Designing a minibinder against a bacterial SCO family protein

The starting design is a helical minibinder of 70 residues that rests its first and third helices against the target, a bacterial SCO family protein.

Target sequence: MKHIVLSILLVVCSASGFAKDANLPEESLYNLGSTWKNQSGEDVMLASLQGEVQIIAMIFTSCQYACPMIIADIKKIIEELPKKKQRKIHVSLFSFDPEKDTPKTLDKFSKKSSLGENWQLYTSHDDNVREMAAILGVKYKKMTNGMFSHSNIINIVDVKGVVLHQQNGINAGSSESVKILKELLR

Starting binder sequence: MKLKIQLVRTIKAIKKLYKTSPELSKKMARELYDFLSEVDDDDDDNWVLREFKKMFKPFLPLIKIDKKRR

The binder's first helix lies across target Glu26, Glu27, Leu32, Glu131 and Ile135, while its third covers the target from Arg130 to Lys139. All structures and outcomes here are model predictions, plausible but never measured. Each variant is built on the best design so far and compared with it.

Binder Lys4 hydrogen-bonds to the backbone of target Ala134 and Ile135, and binder Ile5 rests on target Glu27, Ser28 and Ile135. What do K4M and I5M do?

Prediction: The variant is expected to be a weaker binder, and the model cannot place it reliably. Methionine cannot replace lysine's side-chain hydrogen bonds and is more flexible than isoleucine, so either mutation could be responsible.

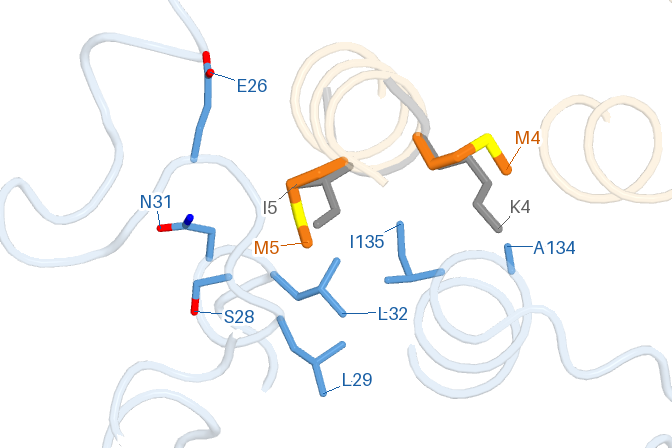
K4M and I5M near target Ser28, Ala134 and Ile135, with old side chains gray, new ones orange and target residues blue. Dashes in these pictures mark polar contacts in a single prediction; only those that persist from model to model count as bonds in the text.

Binder Val8 nestles against target Leu32, Glu131 and Ile135, and binder Arg9 touches target Asn31. How do V8N and R9Y fare?

Prediction: The calculation disfavors them and finds no dependable arrangement. A polar amide may suit the greasy leucine and isoleucine poorly, though the tyrosine could also matter.

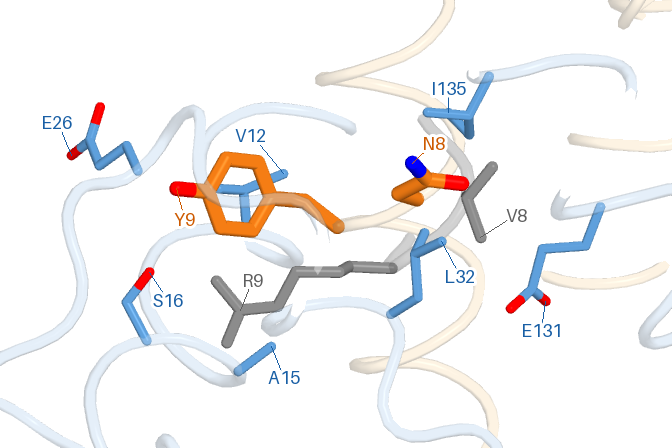
V8N and R9Y, overlaid on the earlier pose, near target Glu26, Leu32 and Ile135.

Binder Glu31 has no steady target contact, and binder Val48 touches target Ala134. What follows from E31K and V48A?

Prediction: This variant is predicted to bind better, and both mutations are kept. Ala48 still meets target Ala134, while Lys31 grazes target Ile8. The binder shifts, bringing its Leu3 onto target Met1 and Val5, so the gain may come from reaching this hydrophobic N-terminal stretch.

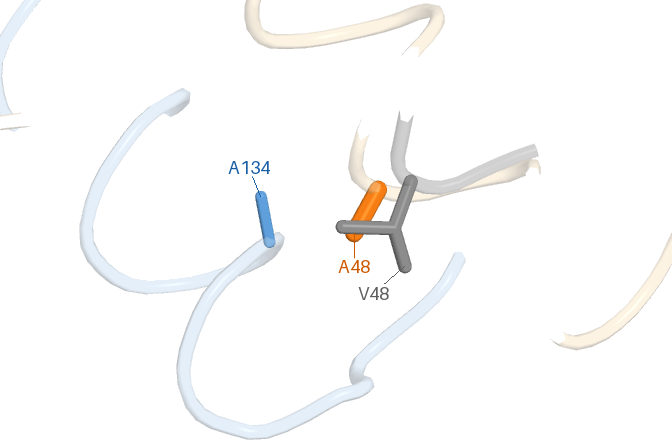
V48A beside target Ala134.

Binder Phe52 sits on target Ala134, and binder Met55 on target Glu131. What about F52L and M55L?

Prediction: The model rates the variant more likely to bind, and both leucines stay. Leu52 touches target Glu131 and Ala134, and Leu55 reaches target Asp127 and Arg130. Leucine may fit well against alanine and the carbon stems of charged side chains, though the credit cannot be divided.

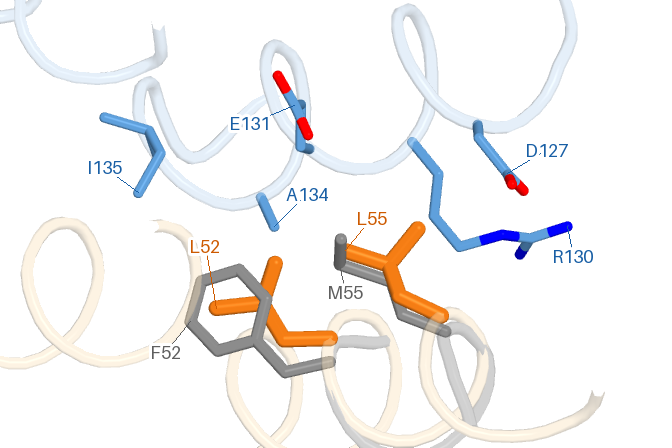
F52L and M55L near target Asp127, Arg130, Glu131 and Ala134.

Binder Leu7 only brushes target Val5, and binder Lys53 has no lasting target contact. What happens with L7V and K53G?

Prediction: A stronger binder is expected, and both mutations carry forward. Val7 settles against target Val5, while Gly53 makes no contact. Binder Ile14 and Leu24 gain target Ile8 and Val11, suggesting closer hydrophobic packing, although contacts with target Phe18 are lost.

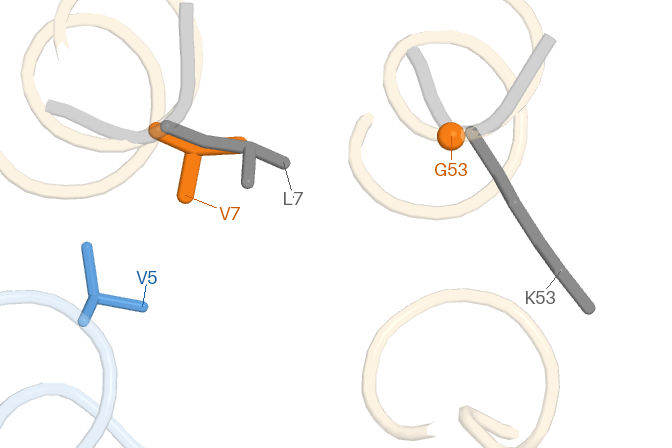
L7V and K53G, with target Val5.

Binder Lys12 forms a salt bridge with target Glu131 and a hydrogen bond to the backbone of target Leu32. Binder Trp47 covers target Ala134, Gly137 and Lys139. How do K12Y and W47K compare?

Prediction: The pair is predicted to bind worse. Tyr12 hydrogen-bonds to target Gly33 and Glu131 but cannot form a salt bridge. Lys47 gives up the ring's packing and brings positive charge near target Lys139. Both changes plausibly cost something.

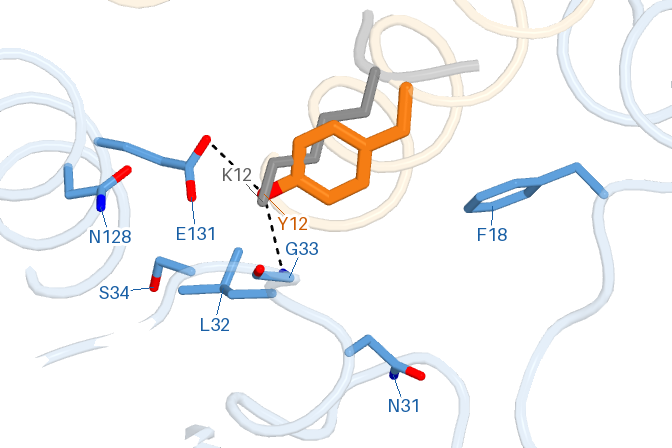
K12Y near target Phe18, Leu32, Gly33 and Glu131.

Binder Val8 touches target Leu32, Glu131 and Ile135, and binder Leu52 touches target Glu131 and Ala134. What do V8D and L52K do?

Prediction: The calculation strongly disfavors them, and no reliable pose emerges. Burying charges at these packing positions is probably costly, and Asp8 might also repel target Glu131.

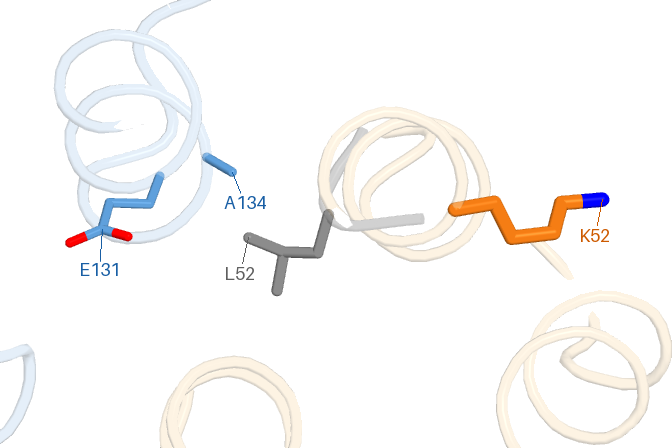
L52K, overlaid on the earlier pose, near target Glu131 and Ala134.

Binder Ile14 contacts target Ile8 and Val12, and binder Phe35 contacts target Met1 and Ile4. How do I14L and F35V fare?

Prediction: A much weaker binder is expected. Val35 keeps the same partners, but Leu14 loses target Ile8, and binder Leu24 loses target Val11. These losses hardly explain so large a drop; removing the bulky ring may also loosen the binder's core.

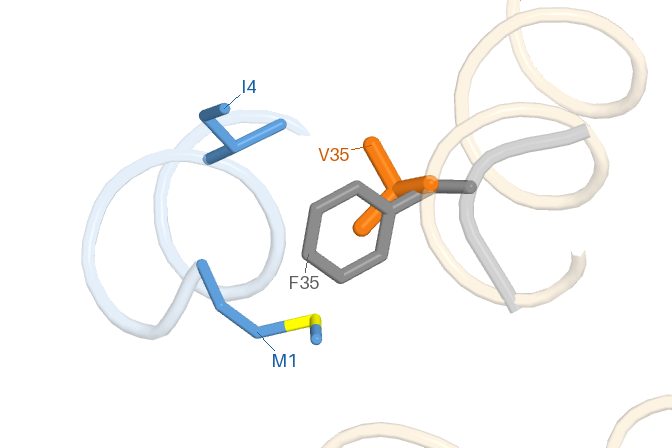
F35V beside target Met1 and Ile4.

Binder Ala13 lies against target Val12, and binder Asp44 forms a salt bridge with target Lys139. What follows from A13R and D44N?

Prediction: By the model, the variant is far less likely to bind, and its placement is uncertain. Neutral asparagine cannot keep the salt bridge, and arginine may sit poorly beside a hydrophobic partner.

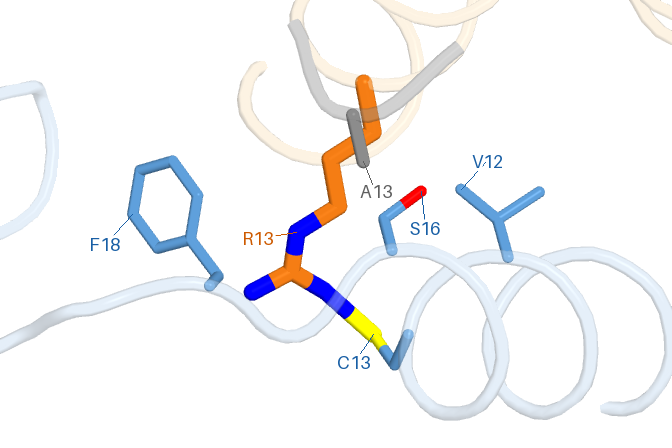
A13R near target Val12, Cys13 and Phe18.

Neither binder Ile11 nor binder Asp40 touches the target steadily. What happens with I11M and D40E?

Prediction: The variant is favored by the calculation, and both mutations are kept. Neither new side chain makes a steady contact, so any effect is probably indirect. Binder Lys12 and Ala13 gain target Phe18, but other contacts disappear, leaving the cause unclear.

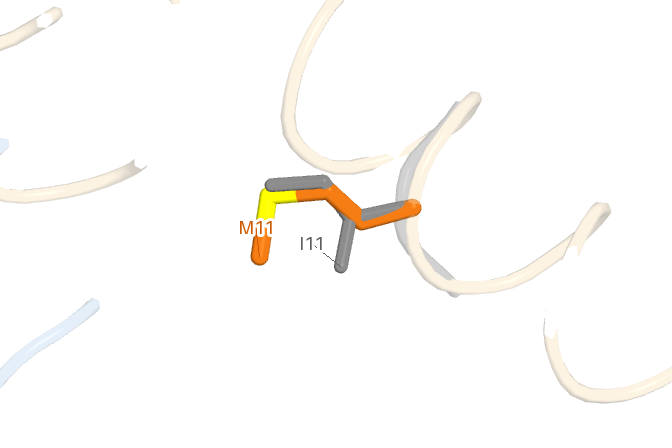
I11M, with no target residue close enough to draw.

Binder Asp45 and Arg50, in the third helix, also lack steady target contacts. What about D45E and R50K?

Prediction: This variant is predicted to bind far worse, with no trustworthy pose. Both mutations preserve charge, and the contacts offer no explanation.

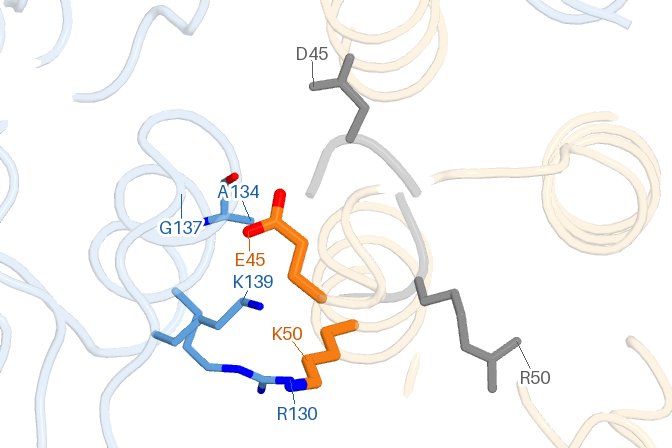
D45E and R50K, overlaid on the earlier pose, with target Arg130, Ala134 and Lys139.

Binder Val8 sits among target Leu32, Glu131 and Ile135, while binder Lys31 rests on target Ile8. What do V8F and K31I do?

Prediction: The model makes binding much less likely. Phe8 loses target Ile135, and Ile31 moves to target Val5 and Leu9. The binder shifts, taking its Leu3 and Val7 off target Val5. The ring may be too large for valine's place, though Ile31 could contribute.

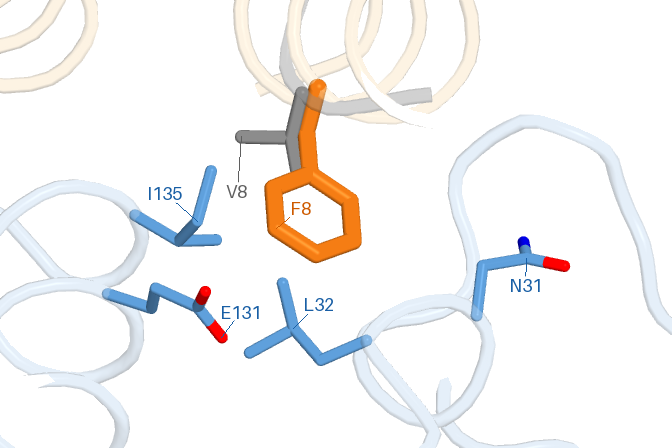
V8F near target Leu32, Glu131 and Ile135.

Binder Thr10 touches target Ile8 and Leu9, while binder Asp45 has no steady partner on the target. How do T10A and D45E compare?

Prediction: Binding is expected to be about the same, and neither mutation is kept. Ala10 retains target Leu9, and binder Leu32 picks up target Ile8, perhaps compensating for the smaller side chain. Glu45 makes no steady contact and appears tolerable here.

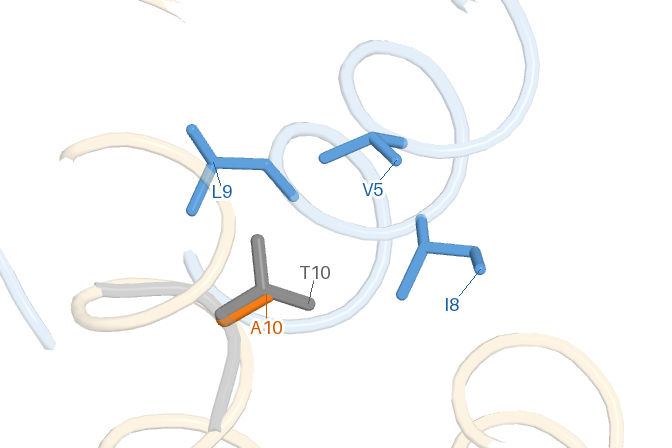
T10A near target Val5, Ile8 and Leu9.

Binder Lys67, in the fourth helix, lacks steady target contact, as does binder Asp45. What follows from D45E and K67V?

Prediction: The calculation strongly disfavors the pair and cannot settle on a pose. Contacts do not explain this. Since D45E was tolerated alongside T10A, suspicion falls on K67V or the combination.

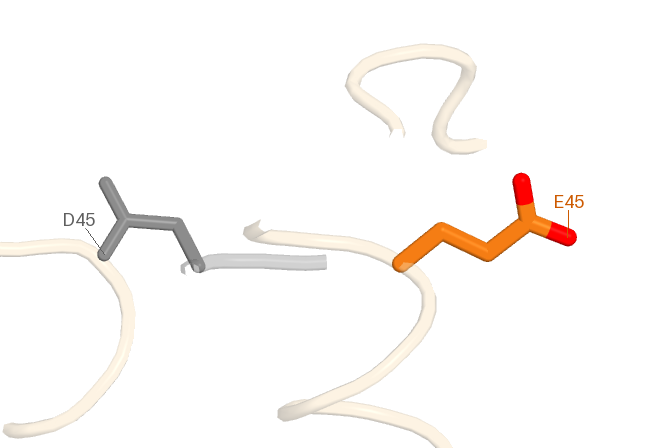
D45E, overlaid on the earlier pose, with no target residue close enough to draw.

Binder Lys12 touches target Phe18 and bonds with target Leu32 and Glu131. Binder Ala13 touches target Val12 and Phe18. How do K12W and A13R fare?

Prediction: A weaker binder is expected. Trp12 hydrogen-bonds to target Glu131 but loses the salt bridge and the backbone bond to Leu32, which probably matters. Arg13 keeps alanine's partners and adds target Cys13, so it can at least be accommodated.

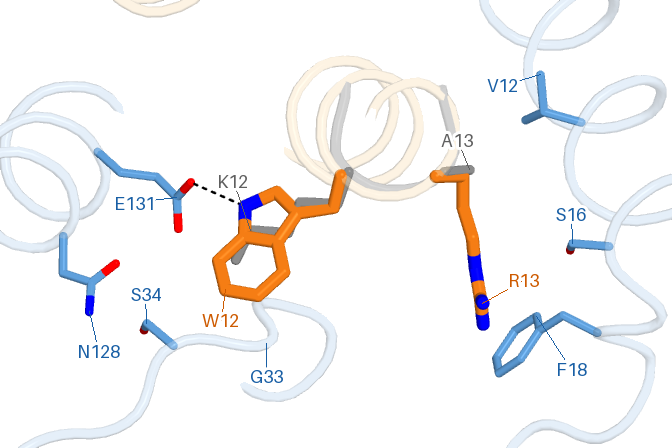
K12W and A13R near target Val12, Phe18, Gly33 and Glu131.

Binder Val8 meets target Leu32, Glu131 and Ile135, and binder Leu52 rests on target Ala134. What happens with V8A and L52R?

Prediction: The variant is predicted to bind much worse and has no dependable placement. Alanine may leave a gap, while arginine puts a long, charged side chain at a nonpolar contact.

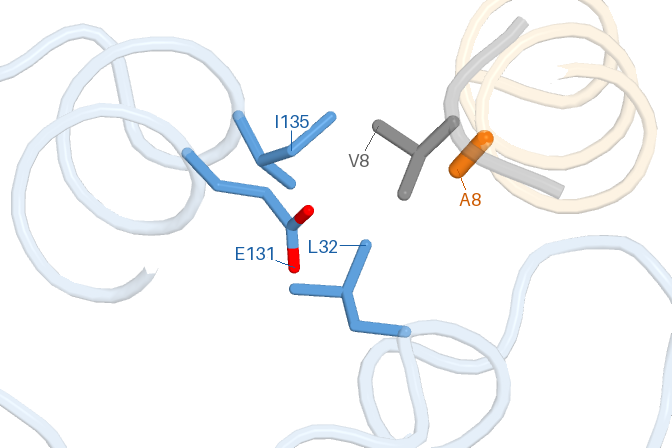
V8A, overlaid on the earlier pose, near target Leu32, Glu131 and Ile135.

Binder Lys4 hydrogen-bonds to the backbone of target Ile135, and binder Lys12 engages target Phe18, Leu32 and Glu131. What do K4Y and K12Q do?

Prediction: By the model, binding becomes far less likely. Tyr4 touches target Ile135 without the hydrogen bond. Gln12 bonds to the backbone of target Asn31 and Leu32 but loses the salt bridge. The binder shifts and loses contacts with target Val5, suggesting that one or both lysines help position it.

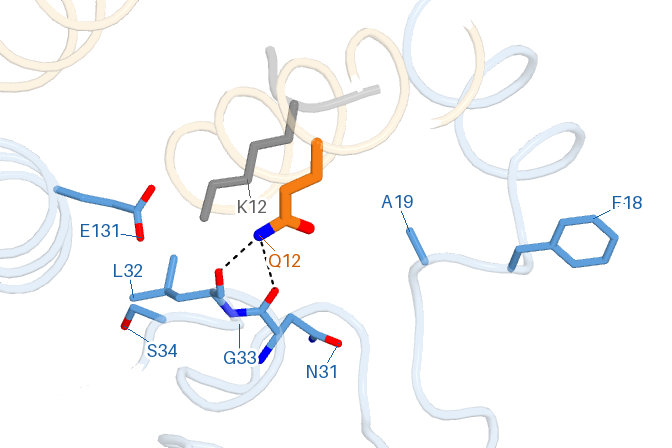
K12Q near target Asn31, Leu32 and Glu131.

The best design overall carries L7V, I11M, E31K, D40E, V48A, F52L, K53G and M55L. It is predicted to bind far better than the starting design, and the model is confident in its interface.

Final binder sequence: MKLKIQVVRTMKAIKKLYKTSPELSKKMARKLYDFLSEVEDDDDDNWALRELGKLFKPFLPLIKIDKKRR

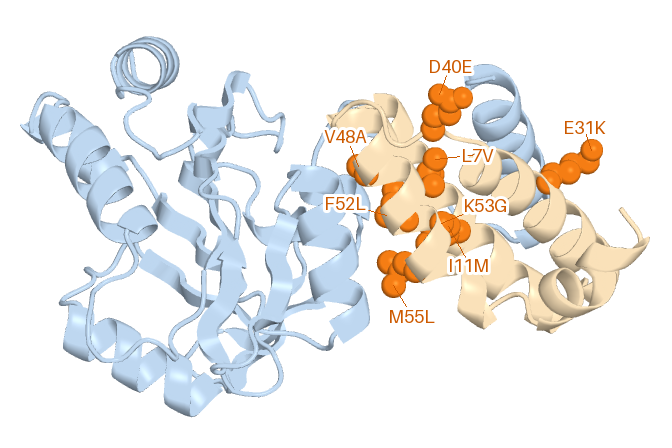
The final complex, with the target pale blue, the binder pale orange and the mutated side chains as orange spheres.

Mutations came in pairs, so lessons about single positions are inferences. The predictions favor a compact hydrophobic valine at binder position 8, against target Leu32 and Ile135; variants with smaller, larger or polar residues there all fared worse. They also favor keeping three charged binder residues: Lys4 at the backbone of target Ile135, Lys12 paired with target Glu131, and Asp44 paired with target Lys139. Along the target surface from Asp127 to Lys139, they favor binder Trp47, Leu52 and Leu55. The target's hydrophobic N-terminal stretch appears best matched by nonpolar side chains such as binder Leu3, Val7, Ile14 and Phe35.

The calculation argues against charge at binder positions 8 and 52, positive charge facing target Lys139, and neutral replacements for binder Lys12. It also suggests caution with residues that have no steady target contact, since changing them can move predicted binding in either direction.